Researcher: The target is a DUF4325 domain-containing protein from Pseudomonadota: MKQSVVNVARDFSRYPAGRYLEDGPASGQAFRDKFLLPSLKEAKGLTIELDGTRGYGSSFLEEAFGGAVREGFAPATVTQTFTLISEDNSLVAEIHDYINHGSDPE

The starting nanobody is: EVQLVESGGGLVQPGGSLTLSCAASGFTFGIYSMAWYRQAPGKKRELVAGIIGESFPLYMDSVKGRFTISRDNAKNSVYLQMNSLRAEDTAVYYCAAADLDSAEWDYWGQGTLVTVSS

Structure prediction before any mutation:
Amino acid sequence: MKQSVVNVARDFSRYPAGRYLEDGPASGQAFRDKFLLPSLKEAKGLTIELDGTRGYGSSFLEEAFGGAVREGFAPATVTQTFTLISEDNSLVAEIHDYINHGSDPE
Amino acid sequence: EVQLVESGGGLVQPGGSLTLSCAASGFTFGIYSMAWYRQAPGKKRELVAGIIGESFPLYMDSVKGRFTISRDNAKNSVYLQMNSLRAEDTAVYYCAAADLDSAEWDYWGQGTLVTVSS
Repeated sequence: MKQSVVNVARDFSRYPAGRYLEDGPASGQAFRDKFLLPSLKEAKGLTIELDGTRGYGSSFLEEAFGGAVREGFAPATVTQTFTLISEDNSLVAEIHDYINHGSDPE
Repeated sequence: EVQLVESGGGLVQPGGSLTLSCAASGFTFGIYSMAWYRQAPGKKRELVAGIIGESFPLYMDSVKGRFTISRDNAKNSVYLQMNSLRAEDTAVYYCAAADLDSAEWDYWGQGTLVTVSS
């Protein structure tokens, strides 16, 4: 099967921000539910192109990727499913950190 | 100038159904996302449902399985089909919109009242 590609800036928002849908339509919850959960539920890989936005808020990233773990998927499964493409290595590392800490109780 | 005009509110018995409409005009840039909020007397305004991008619906748990959000891009309209209505659904219902680059729901209608009463 071909791995699907999502470009965040093109396919979702040039200005991803906020944690929940009530914060706005470009929130981490909205991105997680629209693009991440379907791939996890179908066990199909997804390439995520991260560059081209006006940046990422920590609440957005944590809810999208850490929130995927809270939806019941092991961190290893989440990491394996999503191929993160960015010229910013610290962004990719930050996302992996949110995945690995998604079920932390705080 | 962006305008959102809700319609379709009214009095309905518990267990009944109602369809709300929101007609949008004046968008100068692609507005991708629409939402319905409601506000009951003495309560905070709360999200009911949203439609993200062209056709991706999301629902709050309290309305899942009873309400359906949809849009008709040819008519610049969004709809909320409300089934199995309960007294707790009584509220003023507001349509909201945001363009692609917005972090918040920027545009709001005036609201339409839904009363669910025996």

Modeller: Every structure and binding outcome here is predicted, not measured.

Researcher: Numbering sequentially along each chain, should the binder take glutamate in place of Ser33, tyrosine in place of Ala103 and valine in place of Glu104 into affinity maturation?

Modeller: No; they are predicted to undermine binding. Originally, Ser33 in CDR1 rests on target Pro25, while in CDR3 Ala103 meets target Tyr15 and Glu104 skims the surface. The variant has no reliable bound arrangement, and no single mutation can be blamed.

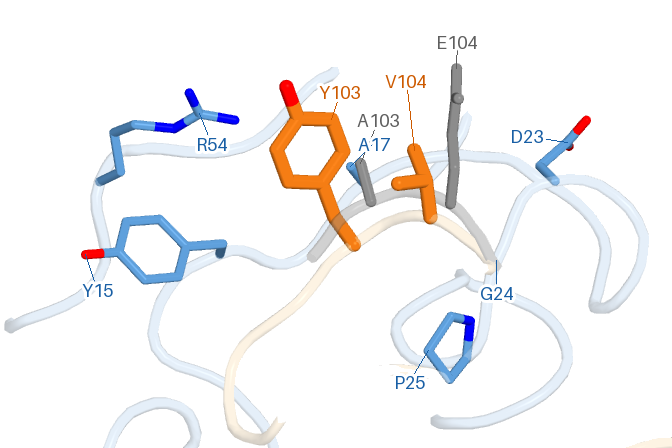
Tyrosine in place of Ala103 and valine in place of Glu104, with old side chains gray, new ones orange, and target residues including Tyr15 and Pro25 blue. Here and below, any dashes link polar atoms that lie close in one sampled model; a bond that most other predictions lack is treated as absent in the text.

Researcher: Is the variant with tyrosine in place of Trp105 worse than the incumbent, our best design so far?

Modeller: No, predicted binding is comparable, so tryptophan stays. This CDR3 residue hydrogen-bonds to the target's Leu21 backbone and covers Leu21, Gly24 and Pro25. The smaller tyrosine keeps only Pro25, but new hydrogen bonds elsewhere, to target Lys34 and Arg14, may compensate.

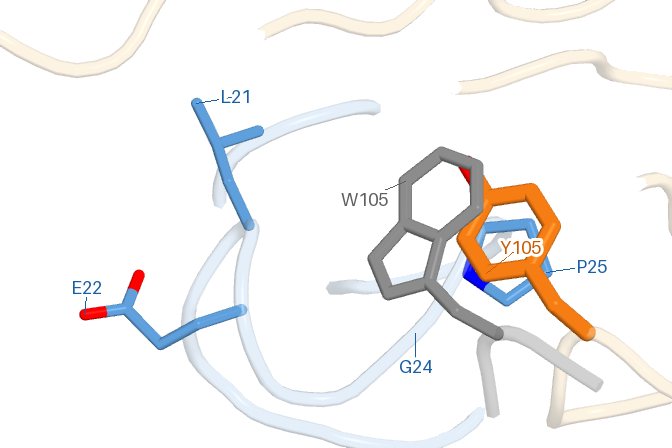
Tyrosine in place of Trp105, near target Leu21, Gly24 and Pro25.

Researcher: With lysine in place of Phe29 and aspartate in place of Ile52, how does the binder compare?

Modeller: It is predicted to bind worse, with no dependable pose. Phe29 has no steady target contact, but Ile52 in CDR2 lies against target Leu21 and Pro25. A charge probably suits that nonpolar patch poorly, though losing Phe29 could also unsettle CDR1.

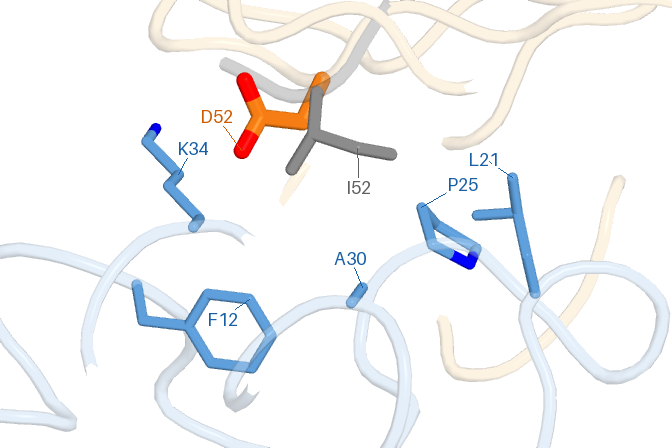
Aspartate in place of Ile52, overlaid on the incumbent's pose near target Leu21 and Pro25.

Researcher: Say we put threonine in place of Ile52 and tyrosine in place of Phe56. Gain, loss or no real change?

Modeller: A predicted loss, and the binder's placement becomes uncertain. Phe56 in CDR2 normally leans on the target's helical Asp33 and Lys34. Both mutations bring a hydroxyl to a nonpolar side chain at the interface, and either might disturb the packing.

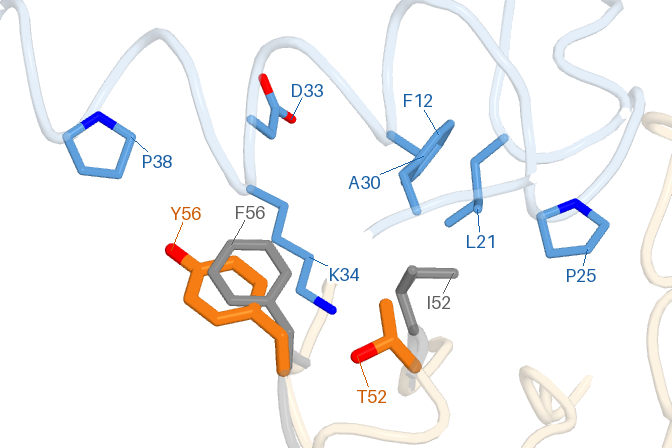
Threonine in place of Ile52 and tyrosine in place of Phe56, overlaid on the incumbent's pose near target Leu21, Pro25, Asp33 and Lys34.

Researcher: With lysine in place of Leu100, does the binder hold on as well as before?

Modeller: Yes, and even better in the prediction, so this becomes the incumbent. Leu100 in CDR3 only grazes target Phe12 and Ser13, whereas the lysine's backbone hydrogen-bonds to Ser13. Binder Asp101 also gains a hydrogen bond to the target's Arg14 backbone, suggesting a better-seated loop.

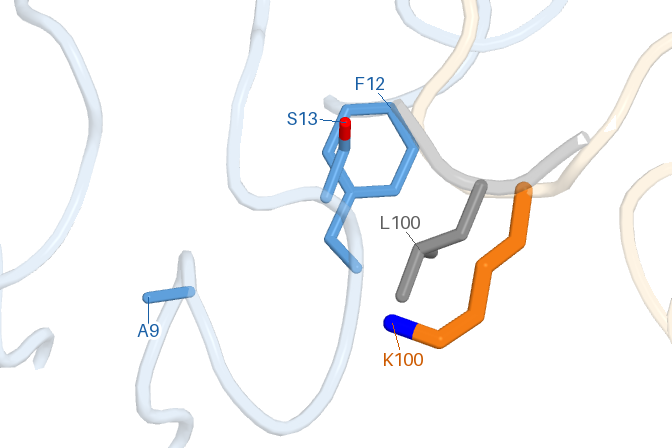
Lysine in place of Leu100, near target Phe12 and Ser13.

Researcher: Should isoleucine in place of Ser33 go forward?

Modeller: No; modelled binding weakens. Isoleucine still meets target Pro25, but binder Ile52 loses its contact with target Leu21, and binder Lys100 and Trp105 lose their hydrogen bonds. The bulkier, branched side chain may nudge its neighbours out of position.

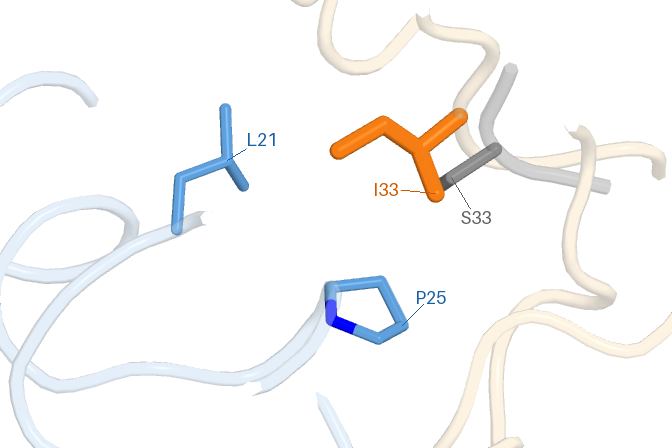
Isoleucine in place of Ser33, near target Leu21 and Pro25.

Researcher: Is binding worse with threonine in place of Asp101 and serine in place of Trp105?

Modeller: Yes, far worse by prediction, with no convincing complex. Asp101 forms a salt bridge with target Arg14, which neutral threonine cannot, and serine lacks tryptophan's broad ring. Either loss could be responsible.

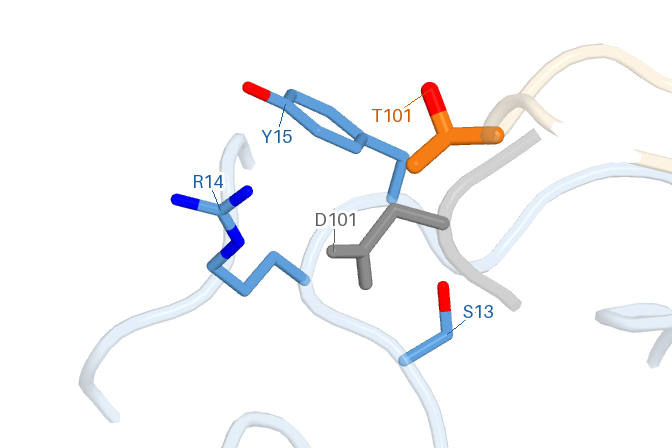
Threonine in place of Asp101, overlaid on the incumbent's pose near target Arg14 and Tyr15.

Researcher: How does the binder compare with the incumbent given leucine in place of Asp101 and isoleucine in place of Trp105?

Modeller: It is expected to bind far worse, and again cannot be placed reliably. Hydrophobic bulk apparently cannot replace the combination of a charge facing target Arg14 and a flat ring that hydrogen-bonds to target Leu21.

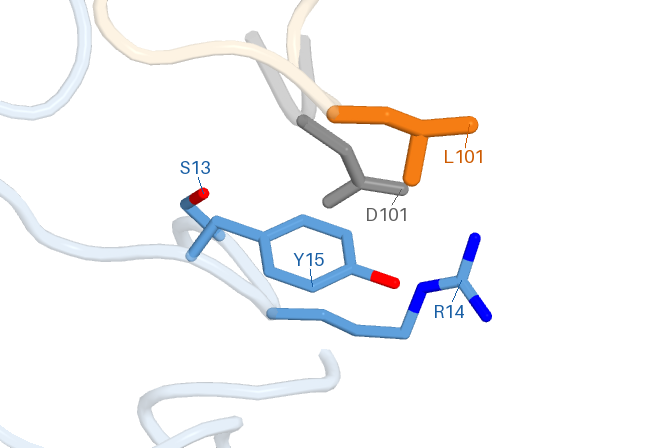
Leucine in place of Asp101, overlaid on the incumbent's pose near target Arg14 and Tyr15.

Researcher: Say we put methionine in place of Phe56 and threonine in place of Asp101. Gain, loss or neither?

Modeller: A large predicted loss. Even with Trp105 intact, no trustworthy pose emerges. The variant gives up both the salt bridge and the ring against the target's helix, so their effects cannot be separated.

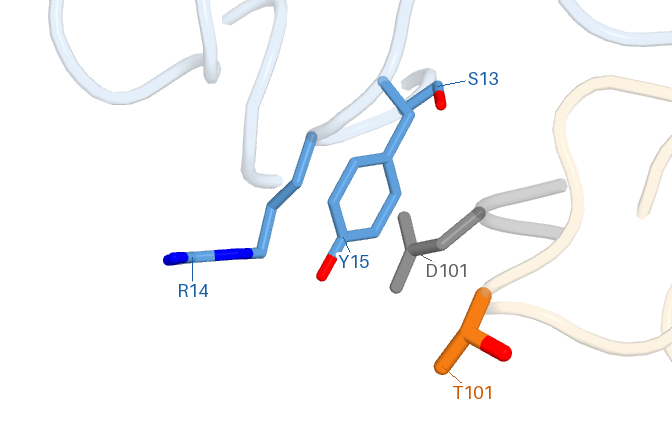
Threonine in place of Asp101, near target Ser13, Arg14 and Tyr15.

Researcher: Does the binder hold on as well with threonine in place of Ser33, tryptophan in place of Phe56 and serine in place of Trp105?

Modeller: No, its predicted hold is far weaker, and its position is unresolved. Removing the ring over target Leu21, Gly24 and Pro25 is a plausible cause, though added bulk at binder positions 33 and 56 may contribute.

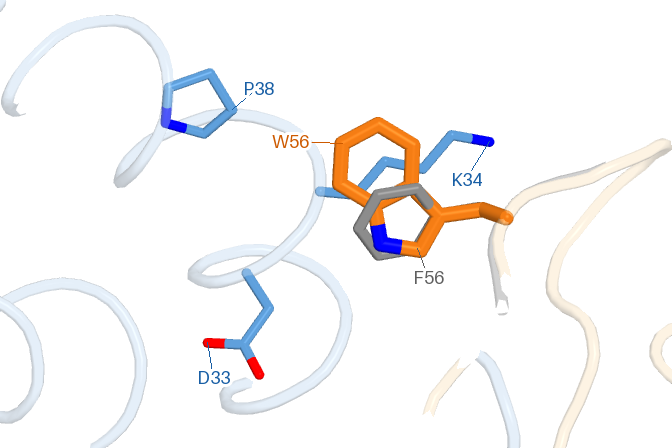
Tryptophan in place of Phe56, overlaid on the incumbent's pose near target Asp33 and Lys34.

Researcher: Should valines in place of Asp101 and Glu104 go into affinity maturation?

Modeller: No; they lower predicted binding. Val101 merely brushes target Tyr15, losing the salt bridge and hydrogen bond to Arg14, and binder Lys100 lets go of target Ser13. Position 104 stays peripheral, making Asp101 the likelier loss to matter.

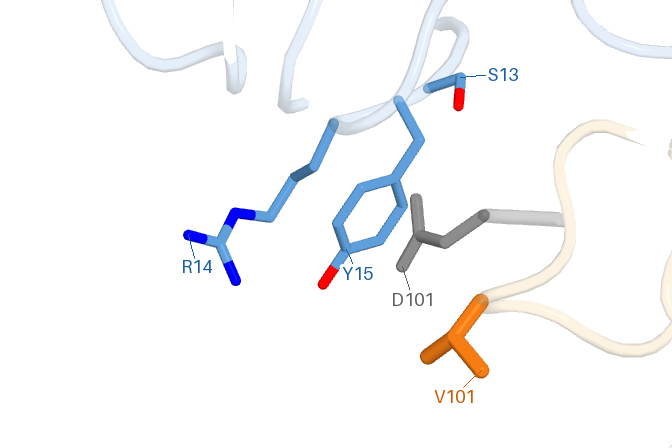
Valine in place of Asp101, near target Ser13, Arg14 and Tyr15.

Researcher: Is the variant with threonines in place of Ser33 and Ser102, plus serine in place of Ala103, worse than the incumbent?

Modeller: Yes, it is predicted to be worse. Thr33 keeps target Pro25, Thr102 stays marginal, and Ser103 settles against target Tyr15. However, binder Ile52 trades target Pro25 for Lys34, and binder Asp101 loses its hydrogen bond to the Arg14 backbone. Branching at position 33 may again interfere, but it is not isolated here.

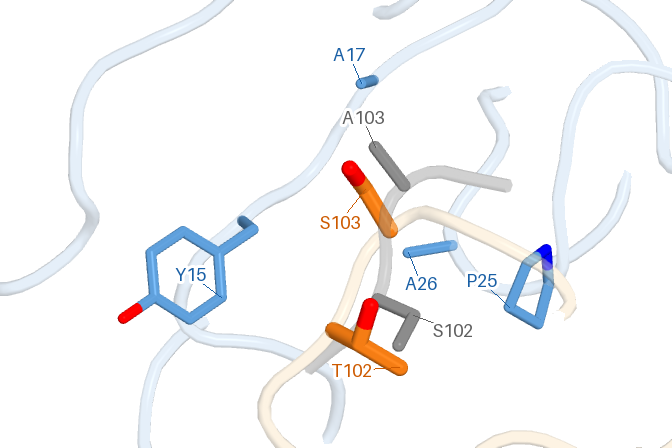
Serine in place of Ala103 and threonine in place of Ser102, near target Tyr15 and Pro25.

Researcher: With asparagine in place of Ser33, methionine in place of Leu58 and glycine in place of Ala98, how does binding compare?

Modeller: It is predicted to be far better, and all three join Lys100 in the incumbent. In CDR2, Leu58 touches target Leu21 and Asp33; the longer, flexible methionine also reaches Gln29 and Ala30. Asn33 keeps target Pro25, Gly98 in CDR3 hardly touches it, and Lys100 gains a hydrogen bond to the target's Arg10 backbone. Fuller helix coverage may help, as may extra room around the proline, but the credit belongs to the set.

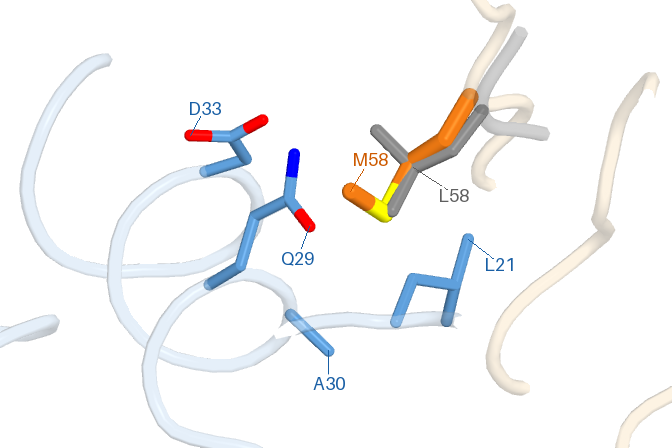
Methionine in place of Leu58, near target Leu21, Gln29, Ala30 and Asp33.

Researcher: Say we put leucine in place of Phe56. Gain, loss or no real change?

Modeller: A large loss in computed binding. Leucine keeps target Lys34 but not Asp33, and binder Ala103 loses its packing against target Tyr15. The broad phenyl ring seems to span the two helical residues in a way leucine cannot.

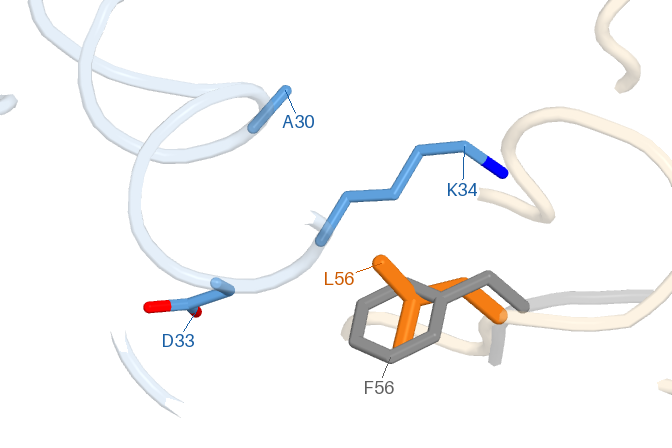
Leucine in place of Phe56, near target Asp33 and Lys34.

Researcher: Does the binder hold on as well with leucine in place of Gly50, arginine in place of Gly98 and serine in place of Trp105?

Modeller: No, far less well in the prediction. Leu50 in CDR2 and Arg98 both press on target Pro25, but Ser105 has no lasting contact and the binder shifts. Framework Tyr37 loses its hydrogen bond to the target's Glu22 backbone, and Ile52 leaves target Leu21 and Pro25. Crowding and the missing ring could both contribute.

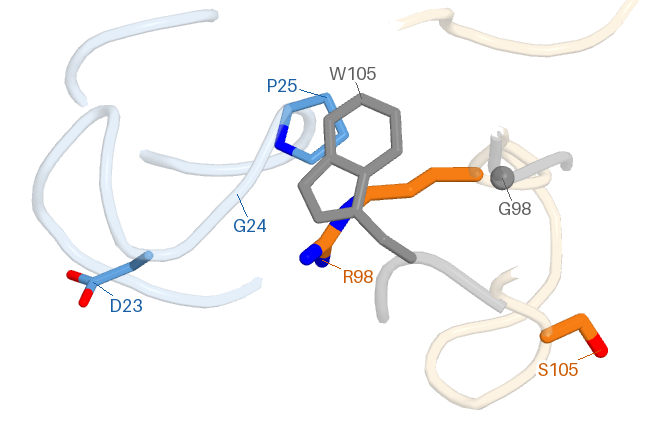
Serine in place of Trp105 and arginine in place of Gly98 near target Asp23, Gly24 and Pro25, with the incumbent overlaid on the new pose.

Researcher: Should aspartate in place of Ser55 and valine in place of Ala103 go forward?

Modeller: Yes; they boost predicted binding, and both enter the incumbent. The contacts do not explain why. Position 55 in CDR2 has no steady target contact either way, and Val103 only skims target Tyr15, where alanine sits snugly. Binder Asp101 moves its packing from target Arg14 to Tyr15, while hydrogen bonds to target Ser13 and the Arg14 backbone disappear.

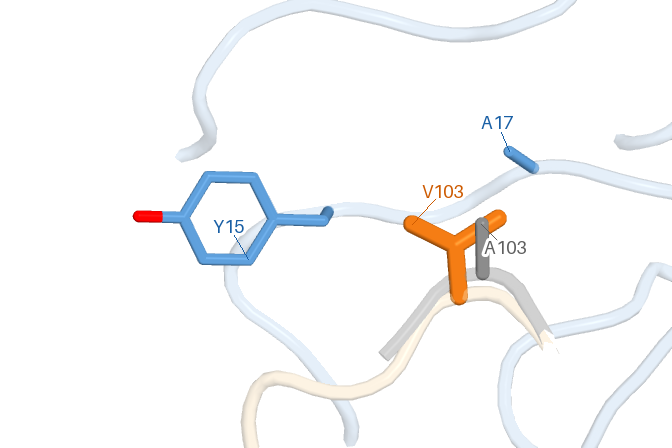
Valine in place of Ala103, near target Tyr15 and Ala17.

Researcher: Is the variant with lysine in place of Glu104 worse than the incumbent?

Modeller: No, they are comparable in predicted binding, so glutamate stays. Both side chains only graze target Asp23, Gly24 and Pro25, which probably explains why reversing the charge matters little.

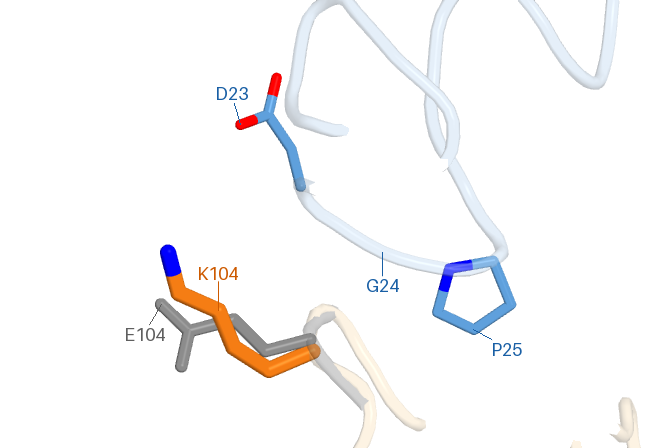
Lysine in place of Glu104, near target Asp23, Gly24 and Pro25.

Researcher: Which design comes out best overall?

Modeller: The one carrying Asn33, Asp55, Met58, Gly98, Lys100 and Val103, which has a confidently modelled interface and is predicted to bind far better than the start: EVQLVESGGGLVQPGGSLTLSCAASGFTFGIYNMAWYRQAPGKKRELVAGIIGEDFPMYMDSVKGRFTISRDNAKNSVYLQMNSLRAEDTAVYYCAAGDKDSVEWDYWGQGTLVTVSS

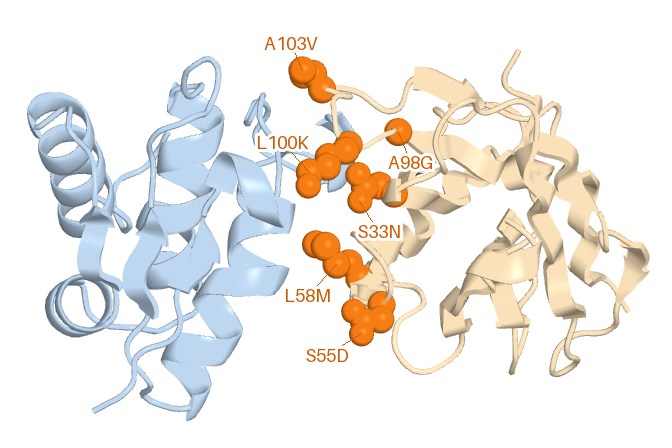
The final complex, with the target pale blue, the binder pale orange and side chains that differ from the start as orange spheres.

Researcher: What does this target want from a binder?

Modeller: The predictions favor covering target Leu21 and Pro25 with nonpolar Ile52 and an aromatic at binder position 105, either tryptophan or tyrosine. Alongside, framework Leu47 rests on target Leu21 and Glu22, and Tyr37 hydrogen-bonds to the Glu22 backbone. Against the target's helix from Gln29 to Lys34, they favor Phe56's ring and flexible Met58, the latter together with Asn33 and Gly98. In CDR3, they favor acidic Asp101 opposite target Arg14, and Lys100 within hydrogen-bonding reach of the target's Arg10 backbone. Binder Asp55 and Val103 help as a pair for unclear reasons, and position 104 accepts either charge.

The clearest things to avoid in the binder are leucine at 56 and isoleucine at 33. On the evidence of combined mutations only, the predictions also disfavor a neutral residue at 101, a nonaromatic one at 105, a polar one at 52, and bulk at 50 and 98.